Mutating a nanobody against a MerR family regulator

The surface covered by this nanobody was a mostly helical patch on a MerR family transcriptional regulator from Adhaeribacter. Leucine, isoleucine and methionine side chains gave it a greasy middle, a short loop ran between the helices, and arginines stood along one side.

Target sequence: MNYIAIEEFCTYHGVQVELIREFADFGLVRLQQQEQQVYLPAEEIEKAERMLRLHTELGINKEGLEIILNMRDQMLSINSELETIRYRLRQLEQEQDLRLFGTGNQVNDLESEV

Starting nanobody: QVQLVESGGGLVQAGGSLRLSCAASGLQGSISYAGWFRQAPGKEREFVAAILNGVSARYADSVKGRFTISRDNSKNTQYLQMNSLKPEDTAVYYCAALGFDEDSEEGFDVYWGQGTQVTVSS

In silico complex, binder last:
Amino acid sequence: MNYIAIEEFCTYHGVQVELIREFADFGLVRLQQQEQQVYLPAEEIEKAERMLRLHTELGINKEGLEIILNMRDQMLSINSELETIRYRLRQLEQEQDLRLFGTGNQVNDLESEV
Amino acid sequence: QVQLVESGGGLVQAGGSLRLSCAASGLQGSISYAGWFRQAPGKEREFVAAILNGVSARYADSVKGRFTISRDNSKNTQYLQMNSLKPEDTAVYYCAALGFDEDSEEGFDVYWGQGTQVTVSS
């Protein structure tokens, strides 16, 4: 598994380790402790960097980060569901077209629309 | 074609008041974050105030009790009421907003206005 020590991560980004610990204590990011070292899992790196940018650039505290990240996750999930529904609607429309026109090809072909 | 347009800046005497407005157009979805920043000549841009739905408004210590941030979601407009103005409040004021962008890695983009000048004379 790929991990980075939180001290190395924080040094790279120019922030205090206490900030990342505060985010983790609040439940925004997951850390893993092995022996006497604390690590940031590789799958958490992008989320941690996003939080640092929002915190540093827009002055958003941990409470605001929780709201924004939850809204982001909800919007992405809703959009994914919309794409699934749009795909299923296209399939149903194709099925209806085949049932209406697939047995009698004596009329001009109809243009399909996306 | 996202656009943030600030207005309400100008020249005012110390102790006076101004109300800044920032109207957003072209944003997809609701603006959940509203922020104000300022930059005086020769200085770095500094945080002034921010509000996010469901969280109390935040203010820089230098403006607490004098400035009030608010938002009208029906108009996609954010406001900064500035009272008891001091010469050290002189700066270009910028608004900031977040817009949803499903194609962005972050899921949001940050947008900035062009800035509006506030000058407080003694």
């Amino acid at each position: 598994m790929n991990y980075i020590a939180i001290e190395e991560f924080c040094t790279y980004h120019g922030v205090q380790v206490e900030l990342i610990r505060e985010f983790a204590d609040f439940g925004l990011v997951r850390l893993q402790q092995q022996e006497q070292q604390v690590y940031l899992p590789a799958e958490e790196i992008e989320k941690a960097e996003r939080m640092l940018r929002l915190h540093t650039e827009l002055g958003i505290n941990k409470e605001g980060l929780e709201i924004i990240l939850n809204m982001r996750d909800q919007m992405l999930s809703i959009n994914s569901e919309l794409e699934t529904i749009r795909y299923r609607l296209r399939q149903l429309e194709q099925e209806q077209d085949l049932r209406l026109f697939g047995t009698g090809n004596q009329v001009n072909d109809l243009e399909s629309e996306v | 074609q996202v656009q943030l347009v600030e207005s309400g800046g100008g020249l005012v005497q110390a102790g006076g008041s101004l109300r800044l407005s920032c109207a957003a157009s072209g944003l997809q979805g609701s603006i959940s974050y509203a922020g104000w920043f300022r930059q005086a000549p020769g200085k770095e841009r500094e945080f002034v105030a921010a509000i996010l739905n469901g969280v109390s408004a935040r203010y820089a210590d230098s403006v607490k009790g004098r400035f009030t941030i608010s938002r009208d979601n029906s108009k996609n407009t954010q406001y900064l009421q500035m009272n008891s103005l001091k010469p050290e409040d002189t700066a270009v004021y910028y608004c900031a907003a977040l817009g949803f962008d499903e194609d962005s890695e972050e899921g949001f983009d940050v947008y900035w206005g062009q800035g509006t000048q506030v000058t407080v004379s003694s």

All structures and binding outcomes here were computed from models of the complex, not measured. Residues are numbered sequentially along each chain, without an antibody numbering scheme. In each trial, a script mutated the nanobody's parent sequence, meaning the best design so far, and the result was compared with that parent.

Trial 1. With Y33K and F100P, the predicted change in binding was essentially nil. In CDR1, Y33 had rested against target L58 and I60 and hydrogen-bonded to the L58 backbone. The binder shifted, and the lysine reached target Q74 and M75 instead. In CDR3, proline gave up F100's contact with target M75. New framework contacts with the target's loop may have offset the losses. The parent stayed.

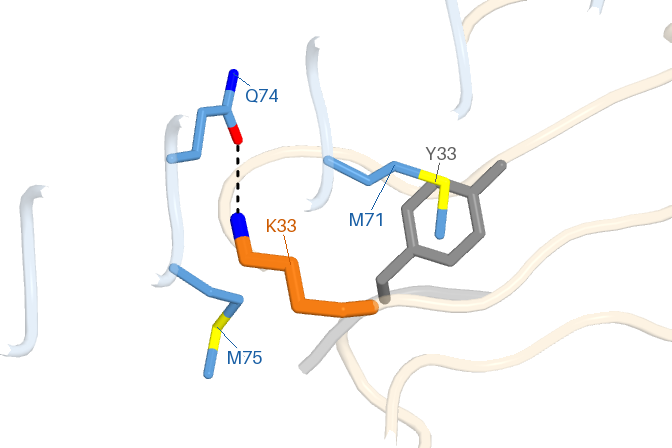
Y33K near target M71, Q74 and M75, with the old binder overlaid on the new pose, the old side chain gray, the new one orange and target residues blue. In every panel, a dashed line is a polar contact in that particular model; some don't hold up in repeat predictions, and the text doesn't count them.

Trial 2. Y33S and E106I drew a neutral predicted verdict. The small serine left target L58 and I60 for M71 as the binder again shifted. In CDR3, isoleucine lay against target E46 and R50 but could not keep the glutamate's salt bridge to target R53. Framework contacts with the target's loop reappeared, perhaps compensating, and the parent was kept.

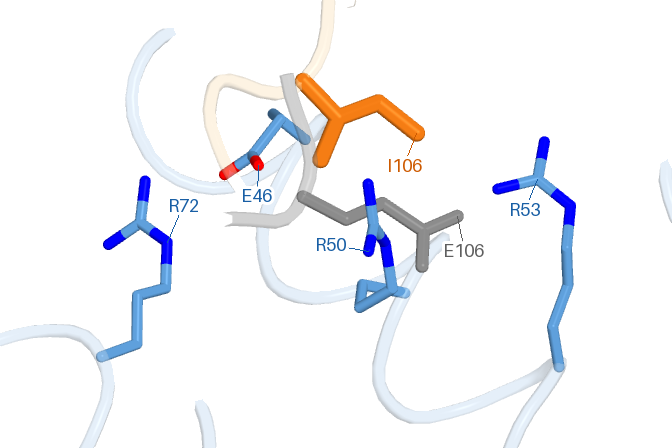
E106I with target E46, R50, R53 and R72.

Trial 3. Predicted affinity after E105L and E106V turned out lower. Both CDR3 glutamates had made backbone hydrogen bonds to target R72, and E106 also paired with target R53, while E105 sat near the like-charged target E46. The mutant could not be placed reliably, so any cost of swapping both acids for greasy residues beside the arginines remained an inference.

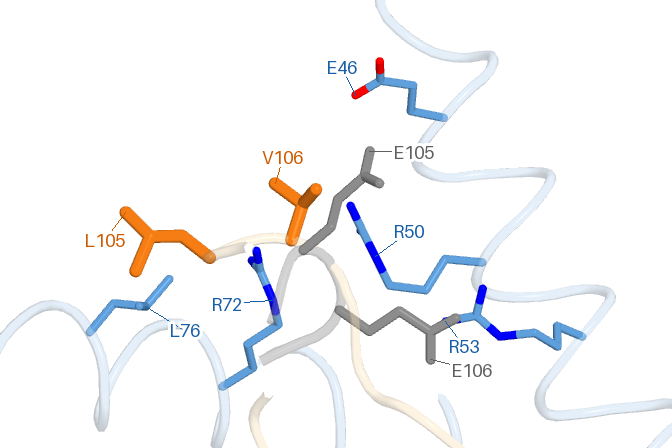
E105L and E106V with target E46, R50, R53, R72 and L76.

Trial 4. Following E106D and D109S, the binder was expected to hold the target more tightly. Aspartate kept the salt bridge to target R53 and the backbone bond to R72, and added a salt bridge to R50. The shorter acid seemed to fit between the arginines better. CDR3 position 109 made no lasting contact either way, though an indirect effect could not be excluded. Binder I31 also gained contact with target I68. This became the parent sequence.

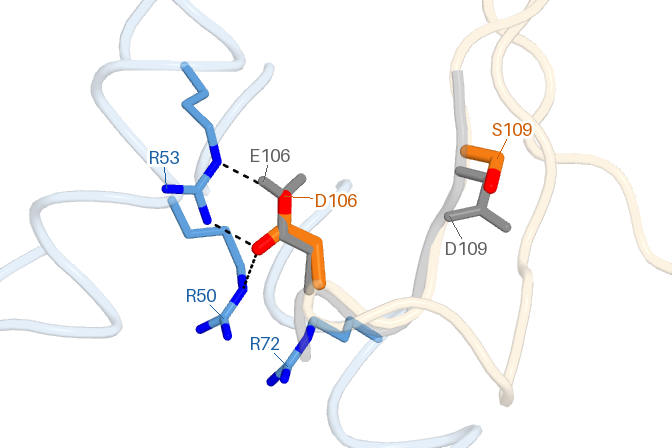
E106D and D109S with target R50, R53 and R72.

Trial 5. The bottom line on I31W and F108D was poorer predicted binding. I31 in CDR1 had touched target I68 and M71, and F108 in CDR3 had covered target R50 and L54. No dependable pose emerged. Burying a charge beside a leucine could have been costly, as could the bulk of tryptophan, and the pair was dropped.

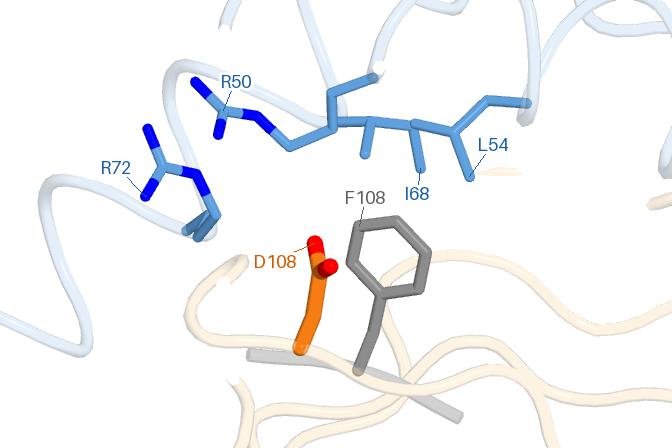
F108D with target R50, L54, I68 and R72.

Trial 6. I31V and F108V were a predicted loss for binding. Both positions stayed hydrophobic but shrank, and the model again found no trustworthy arrangement. Valine may have been too short to reach target I68 and M71 from position 31, or R50 and L54 from position 108. The parent stood.

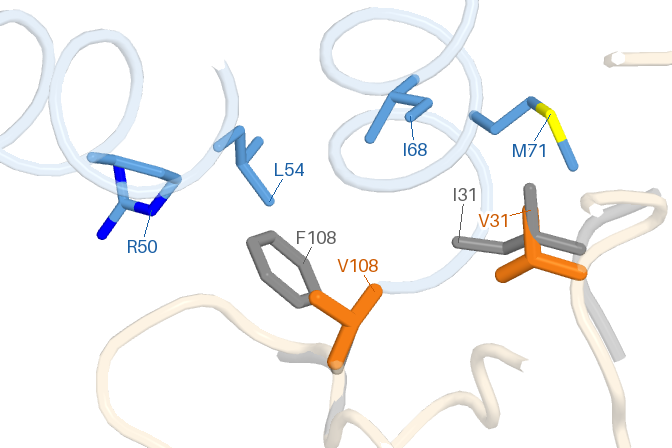
I31V and F108V with target R50, L54, I68 and M71.

Trial 7. For Y33W and E102V, the computed change in binding was an increase. Tryptophan gave up the tyrosine's backbone hydrogen bond but kept target L58 and I60 and extended to I68, plausibly covering more of the greasy middle. In CDR3, valine replaced a hydrogen bond to target N79 with simple packing against it. Framework contacts with target E57 and G59 lapsed. Both mutations were carried forward, with the credit undivided.

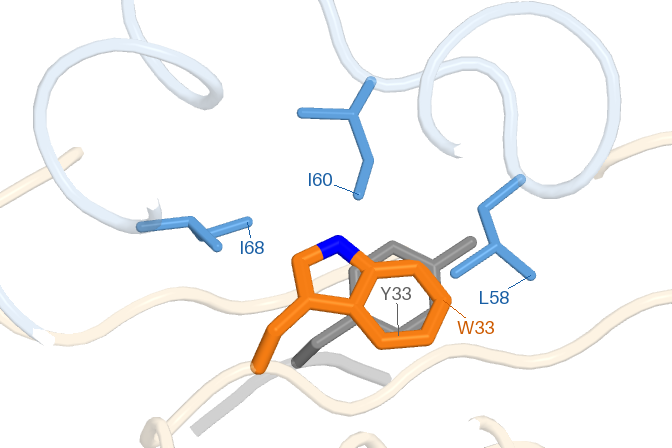
Y33W with target L58, I60 and I68.

Trial 8. The modelled verdict on G54Y and E105P was neutral. G54 in CDR2 had only grazed target I67, the tyrosine found no stable partner, and neighboring V55 lost I67. Proline removed the acid near target E46 and made a backbone hydrogen bond to R50. Either these changes mattered little or they cancelled, and neither was adopted.

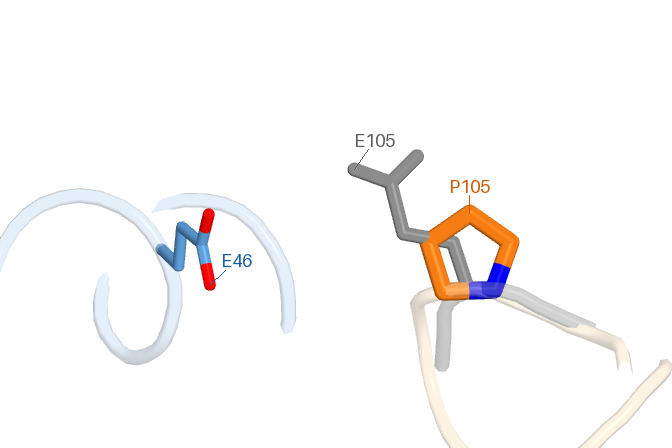
E105P with target E46.

Trial 9. Predicted affinity with L98I and V110Y came out lower. In CDR3, L98 had nestled among target L54, L58 and I68, with V110 also on L58. The mutant bound in a different pose, with isoleucine on target M75 and tyrosine against R50 and I68, hydrogen-bonding to R50. Altered branching or added bulk may have spoiled the fit around target L58. The parent remained.

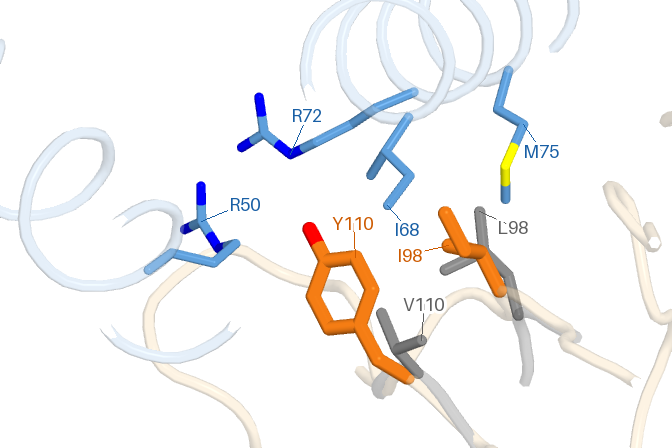
L98I and V110Y with target R50, I68, R72 and M75, the old binder overlaid on the new pose.

Trial 10. After I31T and D106R, the binder was expected to bind far less tightly. Arginine put a positive charge where aspartate had bridged target R50 and R53, making repulsion a likely cause. Threonine also brought a hydroxyl to the position facing target I68 and M71. With no credible pose to inspect, the blame could not be divided.

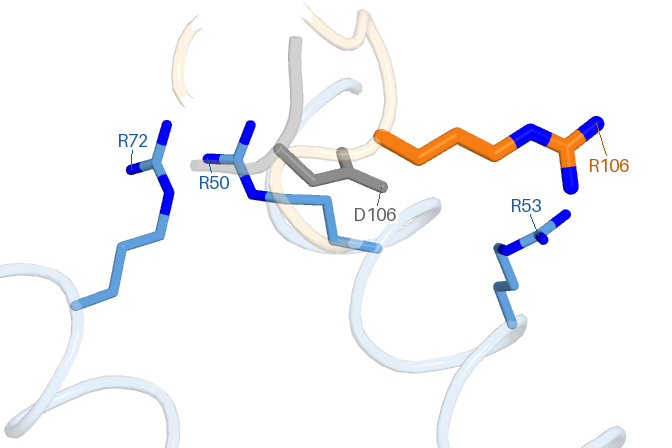
D106R with target R50, R53 and R72.

Trial 11. E105K and G107L came down to much poorer predicted binding. Lysine turned the like-charge encounter with target E46 into a salt bridge, and leucine reached target M75 and L76 from a CDR3 position where glycine had hardly made contact. Yet binder I31 lost target I68 and M71, and binder L98 lost L58. A side chain at 107 may have levered the binder off the greasy middle, outweighing those local gains.

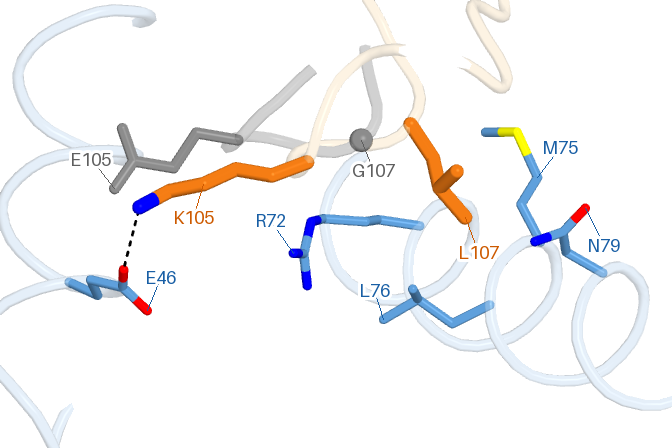
E105K and G107L with target E46, R72, M75, L76 and N79.

Trial 12. V102Q and F108L were binding-neutral in the prediction. Glutamine restored a hydrogen bond to target N79, while leucine kept the phenylalanine's contacts with target L54 and R72 but let go of R50. An aromatic ring therefore seemed dispensable at 108, although the parent was retained.

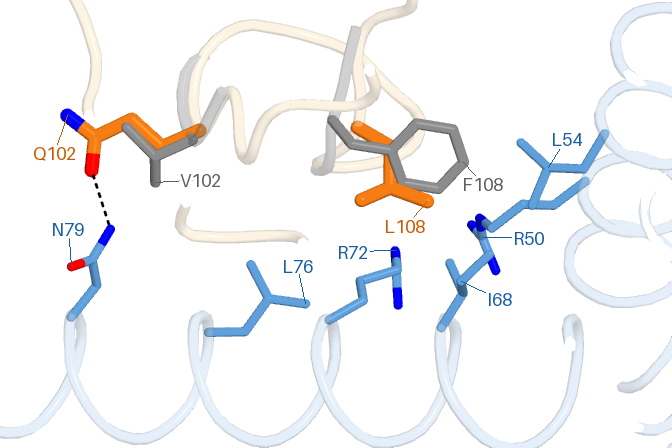
V102Q and F108L with target R50, L54, I68, R72, L76 and N79.

Trial 13. S30V and N53S produced no appreciable change in predicted binding. In CDR1, valine only brushed target M71 and M75, as serine had. In CDR2, shortening N53 removed a faint contact with target I67, which binder V55 also lost. These contacts were probably too peripheral to matter, and the parent stayed.

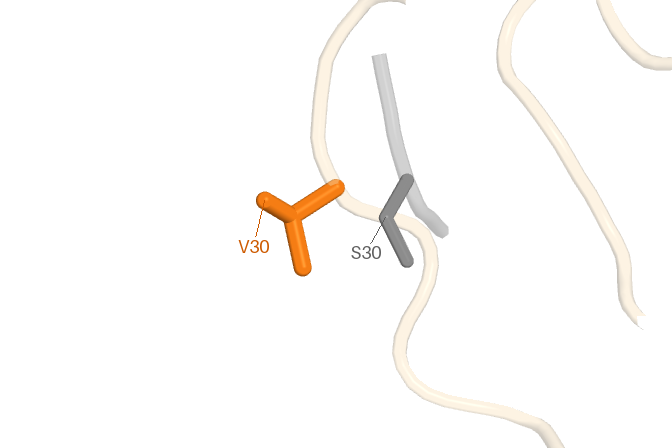
S30V, with no target residue close enough to be drawn.

Trial 14. For F100Q and G107Y, the computed verdict was a large loss. F100 had spanned target M75, L76 and N79, whereas glutamine kept only M75. Tyrosine lay against target R72 and M75. Although binder F108 and W112 gained contacts, I31 and L98 lost the same ones as in trial 11, strengthening the suspicion that bulk at 107 displaced the binder.

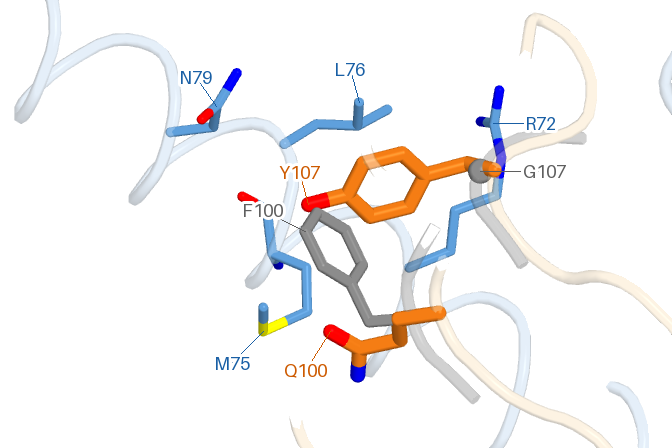
F100Q and G107Y with target R72, M75, L76 and N79.

Trial 15. Affinity following S30D and L52F was predicted to be lower. Aspartate remained at the fringe, just grazing target M71. In CDR2, phenylalanine touched the same target G64, I67 and I68 as leucine, while binder V55 lost I67. That loss had also occurred in neutral trials, so the contacts did not explain this result. The parent was kept.

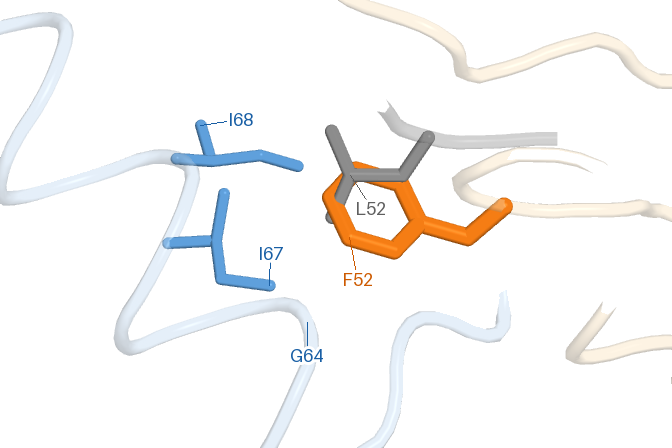
L52F with target G64, I67 and I68.

Trial 16. With W33F and D106Y, the binder was expected to bind about as tightly as its parent, though in a different pose. Phenylalanine left target L58, I60 and I68 and scarcely reached M71. Tyrosine gave up the aspartate's salt bridges, lying along target R50, L54 and E57 and hydrogen-bonding to E57 and the L54 backbone. This looked like an alternative way to bind, and it was not adopted.

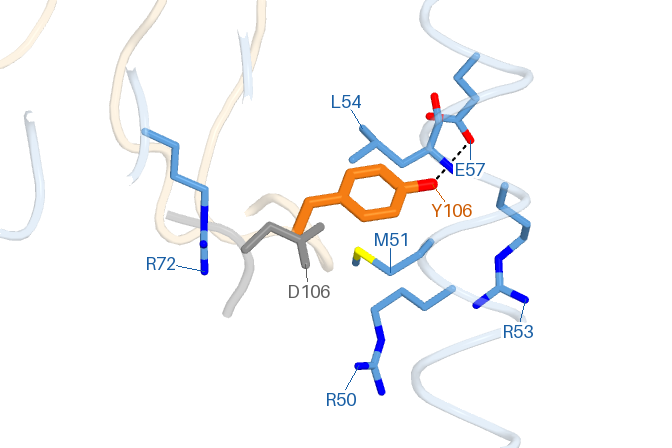
D106Y with target R50, M51, R53, L54, E57 and R72.

Trial 17. The bottom line on S32I and F100L was improved predicted binding. In CDR1, S32 had only skimmed target M71, but isoleucine settled against I68 and M71, taking over from binder I31. Leucine at 100 kept target M75 and traded L76 and N79 for M71 and R72. Binder V102 gained target M75, and framework W112 hydrogen-bonded to target E57, while binder L52 lost G64. The two aliphatic side chains plausibly fitted this methionine-bearing helix better, and both entered the parent sequence.

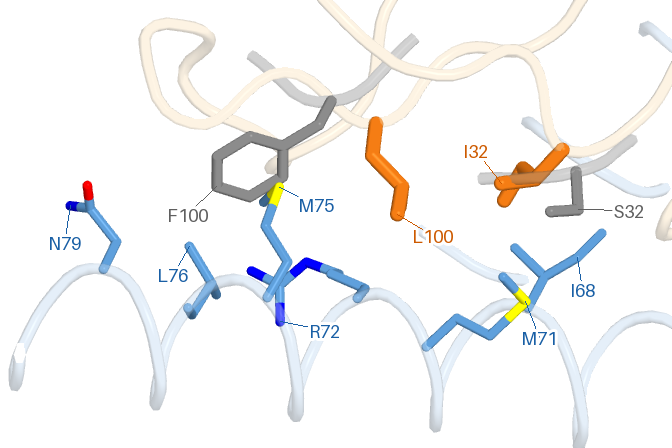
S32I and F100L with target I68, M71, R72, M75, L76 and N79.

Trial 18. G107Y and F108Q amounted to a modelled loss for binding. Tyrosine reached target M75 and L76, but polar glutamine kept only a light touch on R50, L54 and R72, where phenylalanine had sat firmly. Binder W33 lost target I68, and D106 lost its salt bridge to R50. Crowding at 107 and weaker packing at 108 could each have contributed. The parent stood.

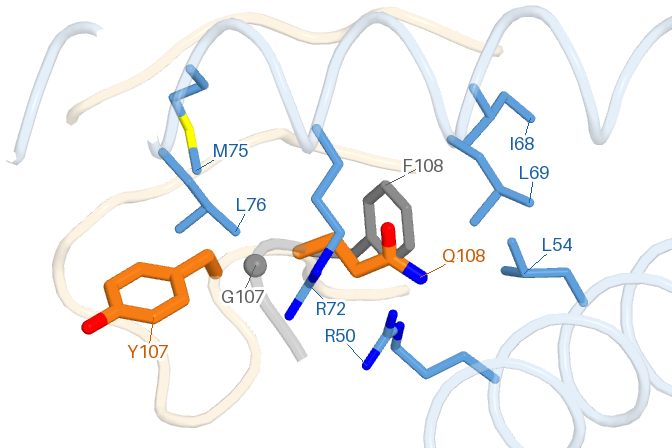
G107Y and F108Q with target R50, L54, I68, L69, R72, M75 and L76.

Trial 19. The predicted change in binding for N53L and F108L was an increase. Leucine at 53 touched target M71 as asparagine had, offering the methionine a more hydrophobic partner. Leucine at 108 kept target R72 and moved from R50 and L54 to I68, and binder R58 gained contact with target N61. F108L had been part of a neutral pair in trial 12, so the gain may have come from N53L or the changed surroundings. Both were kept.

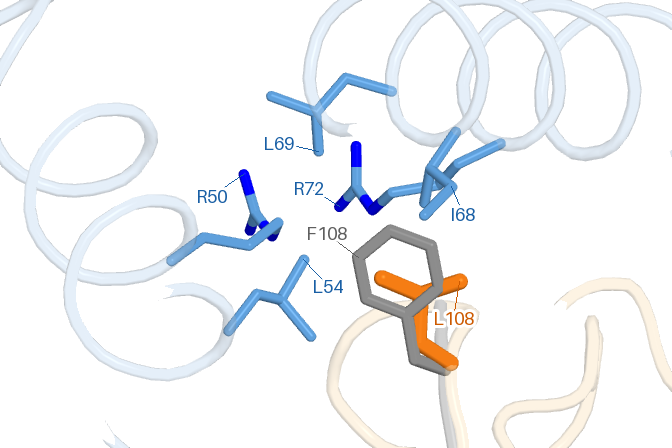
F108L with target R50, L54, I68, L69 and R72.

The design from trial 19 was the best overall, with a confidently modelled interface and far better predicted binding than the start. It carried S32I, Y33W, N53L, F100L, E102V, E106D, F108L and D109S.

Final nanobody: QVQLVESGGGLVQAGGSLRLSCAASGLQGSIIWAGWFRQAPGKEREFVAAILLGVSARYADSVKGRFTISRDNSKNTQYLQMNSLKPEDTAVYYCAALGLDVDSEDGLSVYWGQGTQVTVSS

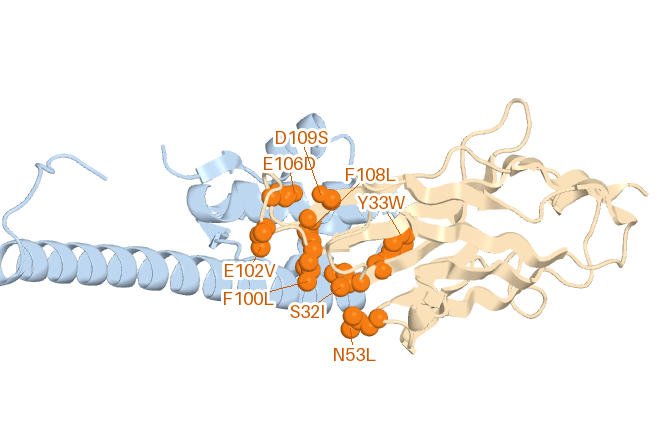
The whole final complex, with the target pale blue, the binder pale orange and side chains that differ from the start as orange spheres.

The predictions favored broad hydrophobic cover of the target's middle. Target I68 was the hub, met by binder I32, W33, L52, L98 and L108. Target L58 was covered by binder W33, F37, V110 and W112, while target M71 and M75 suited the aliphatic group of L53, L100 and V102. At the edges, the models favored a short acid at binder 106 between target R50 and R53, with hydrogen bonds from binder R58 to the target's G59 backbone and from W112 to target E57.

The predictions also favored leaving glycine at 107 and keeping leucine or phenylalanine at 108. Designs with bulk at 107, a small or polar residue at 108, arginine at 106 or a replacement for I31 all fared worse, as did the joint change to L98 and V110. Since mutations always came in pairs, these preferences were inferences, firmest where a pattern recurred. Above all, the models favored keeping the hydrophobic middle seated, and new contacts at the rim did not make up for disturbing it.